The target is ribosomal silencing factor RsfS from Tissierellia bacterium.

Target sequence: MNSNDIARLMMKKLKERQGEDLLAYDISTASLGADVLVIATGRNTRHASALADELAELGRDSGLTLASREGRASGGWILLDFESIIVNVLDPQNRDYYALERLWKEYPLLDESSQY

Starting minibinder sequence: MSPQEIYEIMAEELREAGEKDRRALEKAYRRFEKVLARIAEEDPPAAEILRQAYYILYKRILRRQ

All structures and binding outcomes below come from computation, and none has been measured.

The first variant changes the binder's Asp43, in the loop before helix 3, to give Asp43Tyr, and computed binding goes down. The aspartate forms a salt bridge with the target's Arg102, whereas tyrosine finds no steady partner. Losing that charge pair is the likely cost.

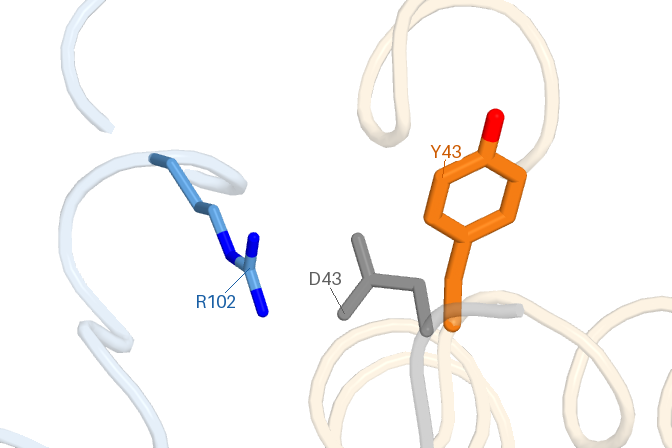
Asp43Tyr beside the target's Arg102, with the old side chain in gray, the new one in orange and the target in blue. The close-ups each come from a single predicted structure, whose polar contacts are dashed; the text counts only contacts that most of the models share.

Pro45Asp, near the start of binder helix 3, ranks far worse. Proline rests against the target's Tyr97 and Tyr98, and with aspartate the binder cannot be placed with confidence. There are no reliable new contacts to read, but a charged group is plausibly a poor substitute for a compact nonpolar ring against these aromatics.

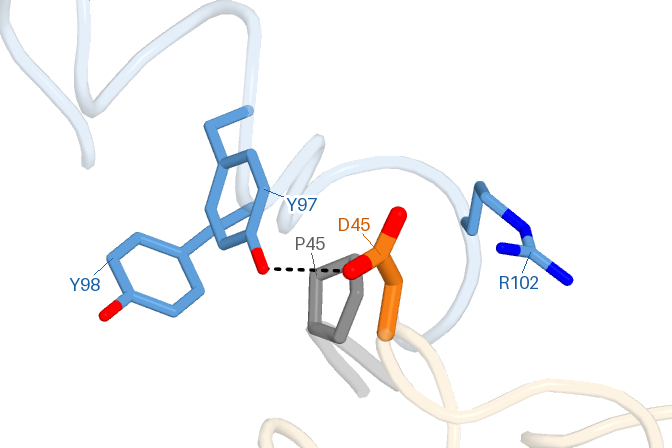
Pro45Asp with the target's Tyr97, Tyr98 and Arg102.

With Asp43Trp, the design is expected to be a weaker binder. Tryptophan does lie against the target's Arg102, as aromatic rings often do with arginine, but the salt bridge is gone. Together with the tyrosine result, this suggests that the negative charge is worth more here than added surface.

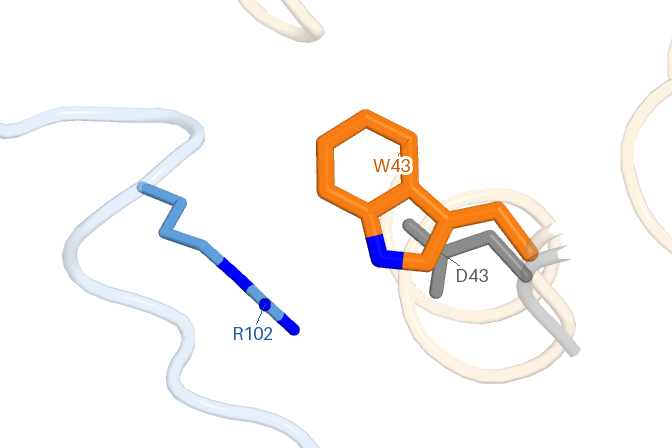
Asp43Trp next to Arg102 of the target.

Pro3Gly + Arg60Tyr is predicted to destabilize the complex greatly. Position 3, in binder helix 1, only grazes the target before and after. Arg60, in helix 3, hydrogen bonds to the backbone of the target's Leu32, Gly33 and Glu83 and forms a salt bridge with Asp81. Tyrosine merely leans on Leu32 and Gly33, and contacts shift elsewhere too. An arginine can donate hydrogen bonds in several directions while balancing an acid, so its loss is the likelier culprit, although neither edit is tried alone.

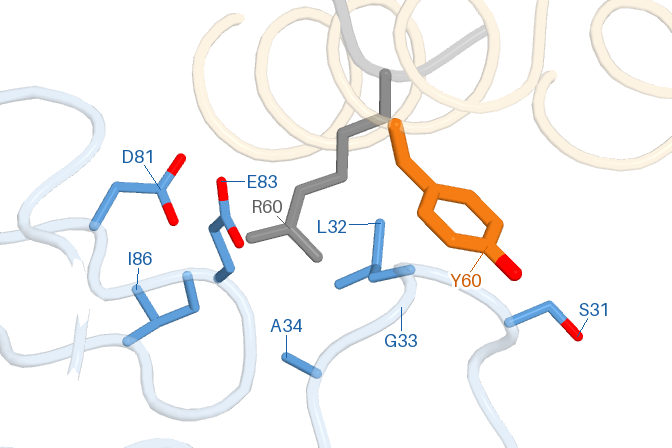
Arg60Tyr among target residues including Leu32, Gly33, Asp81 and Glu83.

Lys59Ala, also in helix 3, leaves computed binding about the same. The lysine's hydrogen bond to the target's Ser68 and salt bridge with Glu70 both disappear, as does the hydrogen bond from binder Arg15 to target Ser31. These polar contacts may gain little over interactions with water. The starting design remains the baseline.

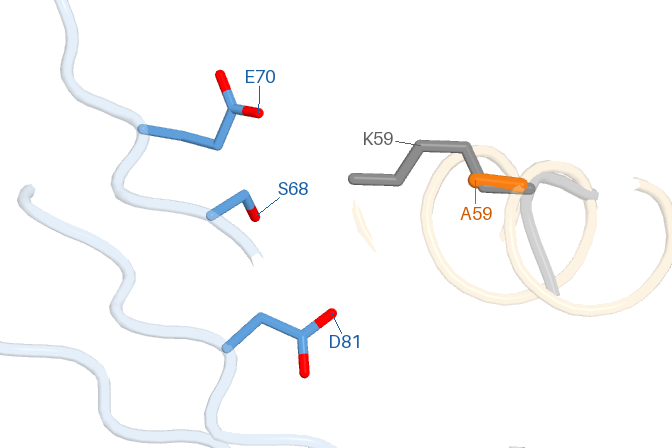
Lys59Ala with the target's Ser68, Glu70 and Asp81.

Computed binding drops steeply with Pro45Phe. As with aspartate, no trustworthy bound arrangement emerges to replace proline's fit against the target's Tyr97 and Tyr98. Being hydrophobic is apparently not enough. Proline's small size may matter, or its rigid backbone, which suits the first turn of a helix.

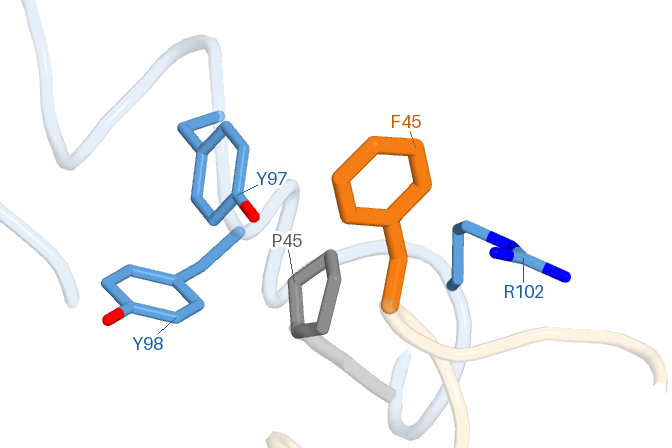
Pro45Phe near Tyr97, Tyr98 and Arg102 of the target.

Ala53Asn, in the middle of helix 3, makes for a much weaker predicted binder. Alanine sits just within reach of the target's Leu32, Leu103 and Trp104, and asparagine presses against Leu32. Binder helix 1 changes its contacts as well: Gln4 leaves target Glu106 and Tyr7 leaves target Ala30. New hydrogen bonds from binder Glu8 and Glu48 do not compensate. A larger, polar side chain probably fits badly in this tight, greasy spot.

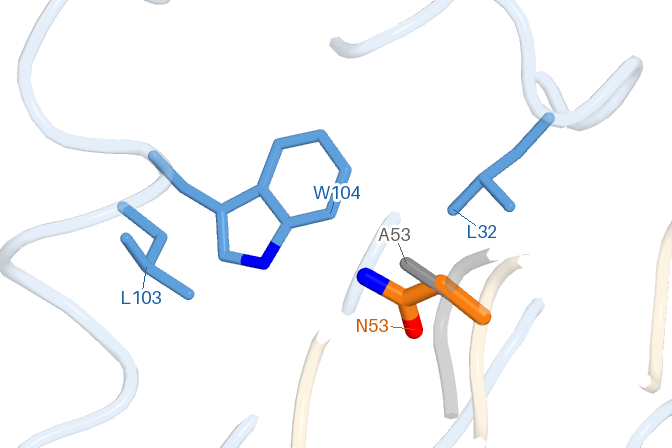
Ala53Asn with the target's Leu32, Leu103 and Trp104.

Ala46Leu, early in helix 3, ranks better. Like the alanine, leucine makes only glancing contact with the target's Arg102. The gains appear elsewhere, as binder Pro3 and Leu50 now both pack against target Leu103. The effect may therefore be indirect, with the larger side chain adjusting how helices 1 and 3 sit over that leucine. This variant becomes the baseline.

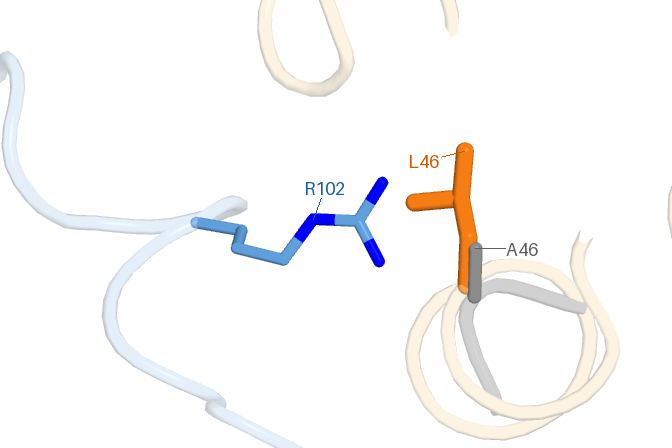
Ala46Leu beside the target's Arg102.

Next comes Ile49Lys + Gln52Arg, both in helix 3, and computed binding falls sharply. Ile49 sits in a hydrophobic patch formed by the target's Trp77, Tyr98, Leu100 and Leu103. Lysine hydrogen bonds to the backbone of Tyr98 and Ala99 but loses Trp77 and Leu103. Arg52 keeps glutamine's packing on target Trp77 and Leu79 and adds a hydrogen bond to the Trp77 backbone, while binder Asp43 loses its salt bridge. Putting charge into the hydrophobic patch seems to cost more than the new hydrogen bonds return, though the blame cannot be divided between the edits.

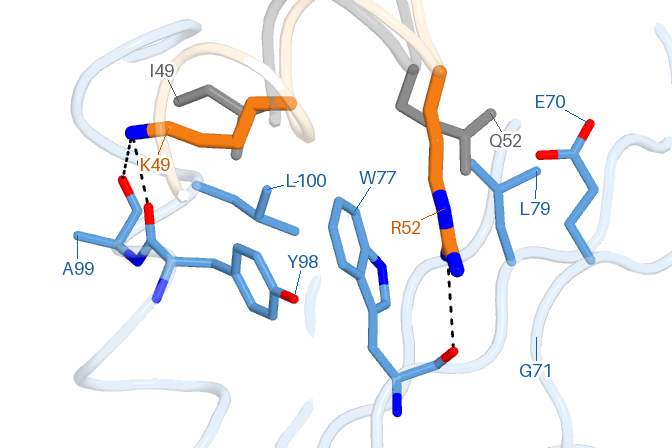
Ile49Lys + Gln52Arg with target residues including Trp77, Leu79, Tyr98, Ala99 and Leu100.

Glu48Pro + Gln52Phe also ranks far below the baseline. Binder Glu48 forms a salt bridge with the target's Arg72 and lies against Tyr98. Proline touches Tyr98 and Trp77 but cannot pair with the arginine. Phe52 meets the same target residues as glutamine, Trp77 and Leu79, and binder Ile49 loses touch with Trp77. A proline this far into helix 3 could distort it, or the phenylalanine could crowd its neighbors.

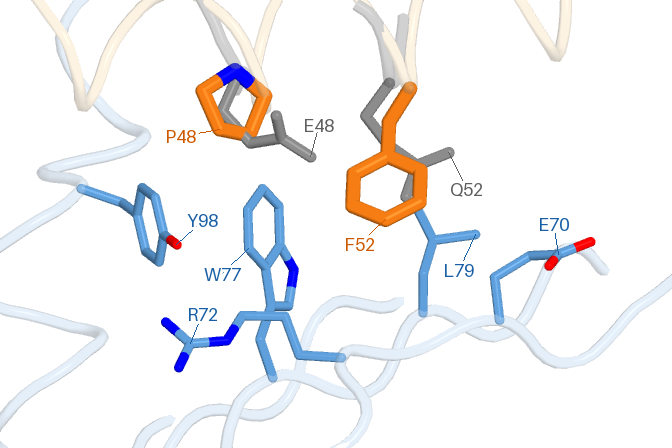
Glu48Pro + Gln52Phe with the target's Glu70, Arg72, Trp77, Leu79 and Tyr98.

Leu46Gln + Glu48Arg is expected to be a far weaker binder. Gln46 gains a hydrogen bond to the target's Arg102 but replaces the leucine that helped earlier. Arg48 lies against target Trp77 and Tyr98, putting a positive charge where glutamate paired with Arg72. Once again binder Ile49 comes off Trp77. Both failed variants at position 48 share that loss and the missing acid, but each carries a second edit, so the cause stays open.

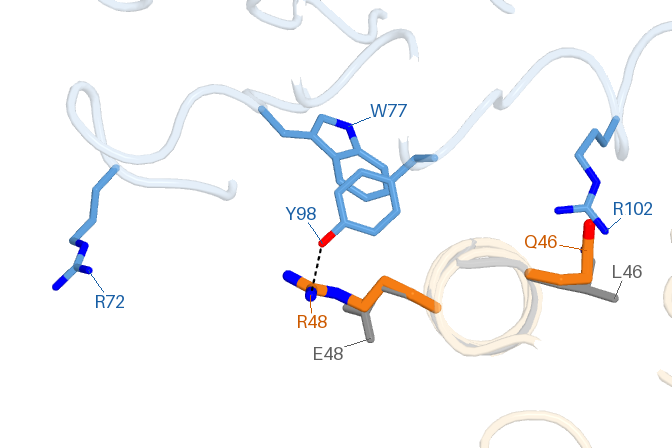
Leu46Gln + Glu48Arg with the target's Arg72, Trp77, Tyr98 and Arg102.

With Gln4Gly + Pro44Ile, predicted stability hardly changes. Gln4, in binder helix 1, rests against the target's Glu106 and Tyr107, while glycine only brushes Arg102 and Leu103. Position 44, at the start of helix 3, skims target Tyr97 as either residue. Small gains and losses elsewhere may offset each other, but neither original side chain looks essential, and Pro44 appears much more forgiving than Pro45. The baseline is kept.

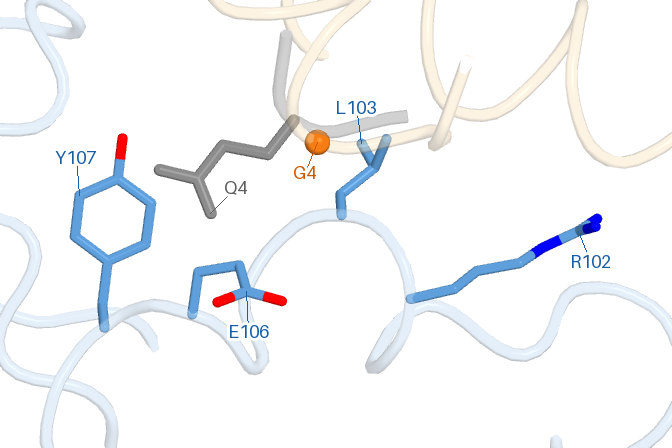
Gln4Gly near the target's Arg102, Leu103, Glu106 and Tyr107.

Tyr7Phe, in helix 1, is predicted to stabilize the complex. Tyrosine hydrogen bonds to the backbone of the target's Ala30 and packs against Ala30 and Leu103. Phenylalanine gives up that bond and settles against Ser31, Leu32, Leu103 and Trp104, while binder Glu8 gains hydrogen bonds to the side chain and backbone of Ser31. Without its hydroxyl, the ring seems free to sit more snugly on the hydrophobic surface. The new baseline carries Tyr7Phe + Ala46Leu.

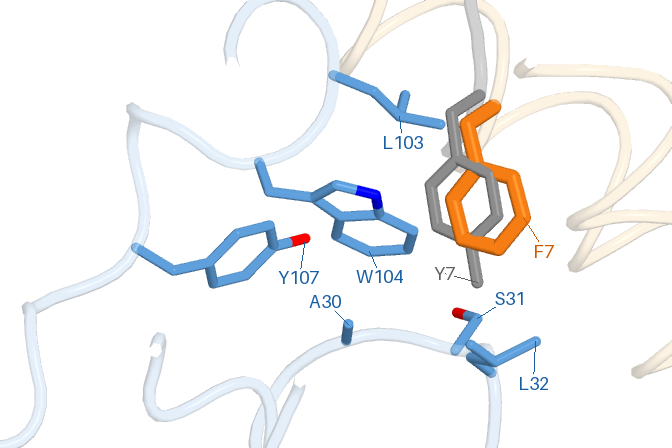
Tyr7Phe among the target's Ala30, Ser31, Leu32, Leu103, Trp104 and Tyr107.

Met10Phe ranks level with the baseline. Neither side chain at this helix 1 position keeps contact with the target, so the added ring has nothing there to grip. Binder Glu8 picks up packing against target Ser31, to no evident benefit.

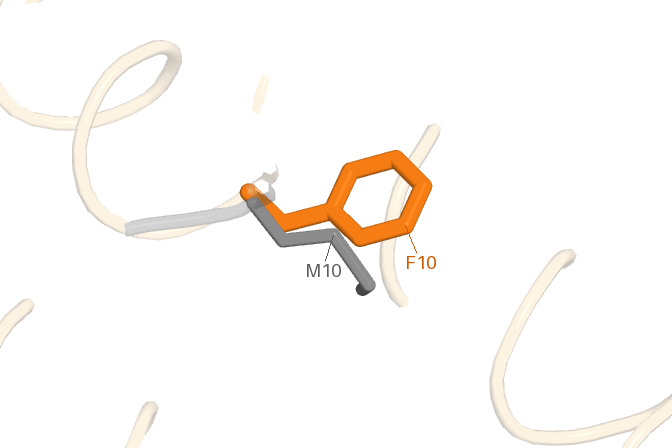
Met10Phe, with no target residue near enough to draw.

For Pro45Met, computed binding goes down a long way. Methionine keeps contact with the target's Tyr97 but loses Tyr98. Farther off, binder Phe7 leaves target Trp104 and binder Ile56 leaves target Ile86. A charged, an aromatic and a flexible nonpolar replacement have now all fared badly, which points to proline's particular shape and backbone constraint.

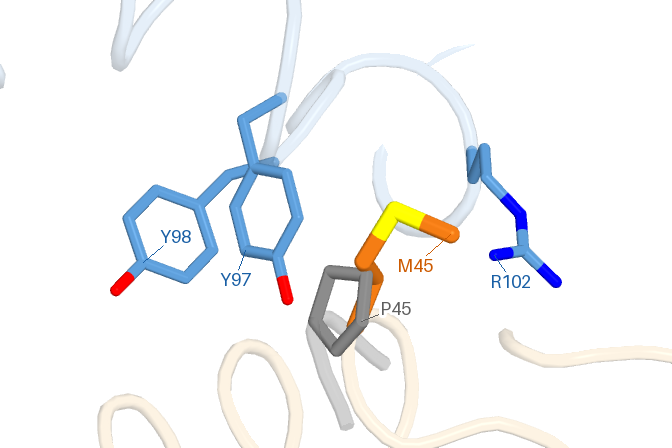
Pro45Met with the target's Tyr97, Tyr98 and Arg102.

Asp21Gly makes no real difference to predicted binding. The position is in the loop after binder helix 1 and has no lasting target contact with either residue. Loops often accept glycine, and the lost contact between binder Ile56 and target Ile86 carries no apparent penalty.

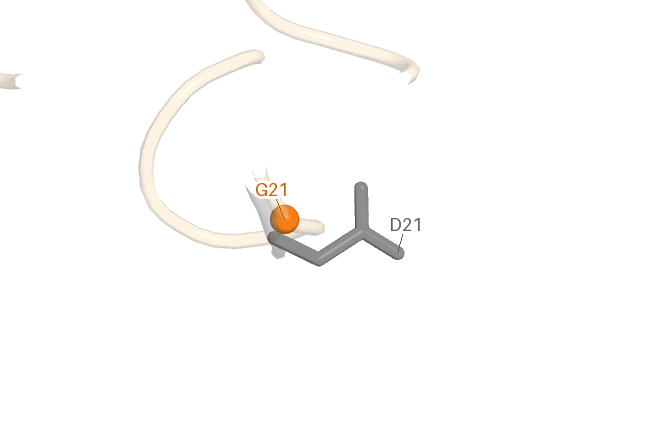
Asp21Gly, with no target residue within drawing range.

Met10Phe + Tyr55His is expected to bind about as well as the baseline. Position 10 again stays clear of the target, and position 55, in helix 3, only grazes the target's Glu70 with either ring. Binder Gln52 gains a hydrogen bond to Glu70, while binder Phe7 loses target Trp104. Since Met10Phe alone is neutral, Tyr55His is probably neutral too. Neither is carried forward.

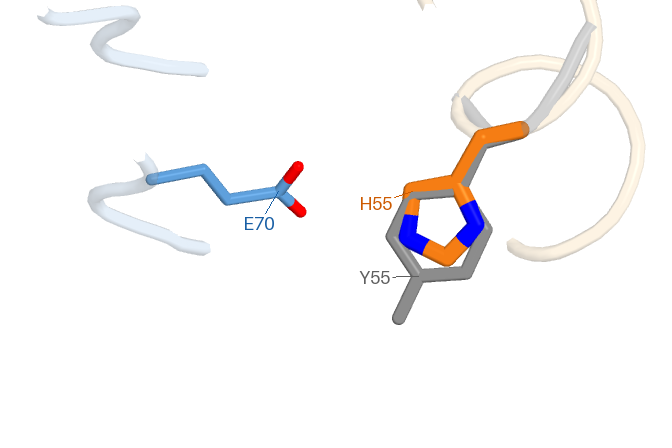
Tyr55His beside the target's Glu70.

With Lys20Arg + Phe32Ile, computed binding goes up. These binder positions, at the end of helix 1 and in helix 2, have no steady contact with the target before or after. Elsewhere, binder Arg63 gains a salt bridge with target Glu83, and binder Phe7 loses target Trp104. A subtle change in how the binder's helices pack is possible, but the contacts do not really explain the gain or show which edit is responsible. Both are kept.

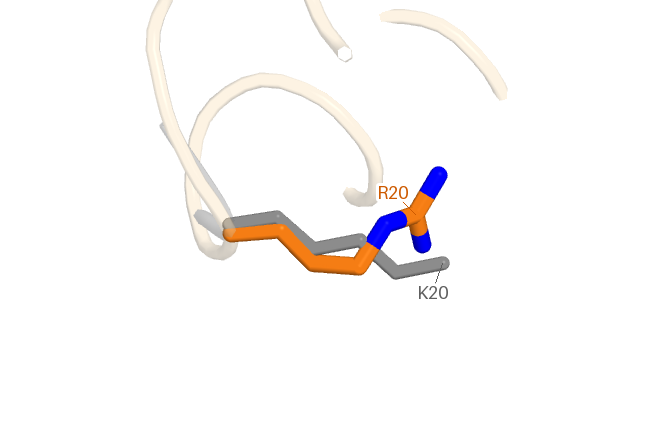
Lys20Arg, with no target residue close enough to show.

The best design overall is Tyr7Phe + Lys20Arg + Phe32Ile + Ala46Leu. It ranks far better than the start, and its interface is predicted with confidence.

Final sequence: MSPQEIFEIMAEELREAGERDRRALEKAYRRIEKVLARIAEEDPPLAEILRQAYYILYKRILRRQ

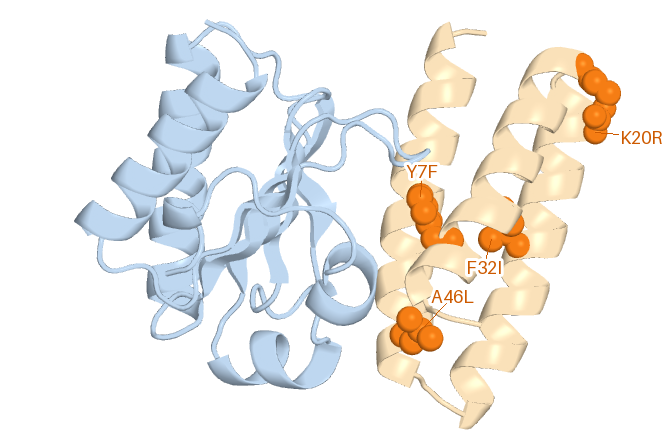
The final complex, with the target in pale blue, the binder in pale orange and the side chains that differ from the start as orange spheres.

The predictions favor a binder that covers the target's hydrophobic surface with closely fitting side chains. On the binder, that means proline at 45 against target Tyr97 and Tyr98, and phenylalanine rather than tyrosine at 7 against target Leu32 and Leu103. Binder Ile49, Leu50, Ile56 and Leu57 supply nonpolar packing across the target's Trp77, Leu100, Leu103, Leu79 and Leu32. Position 53 does better as a small alanine than as asparagine, and leucine beats alanine at 46, apparently indirectly.

Around that core, the predictions favor an acid at binder position 43 for target Arg102 and, less certainly, arginine at 60 for target Asp81 and the nearby backbone. Binder Glu48 and Gln52 are safest left alone, although they are changed only in paired edits and the final model lacks the salt bridge from Glu48 to target Arg72. Binder positions 4, 10, 21, 44, 55 and 59 tolerate the substitutions tried. The changes to avoid are replacing Pro45, swapping Asp43 for an aromatic, and adding polar or charged bulk to the hydrophobic center, even when it brings new hydrogen bonds.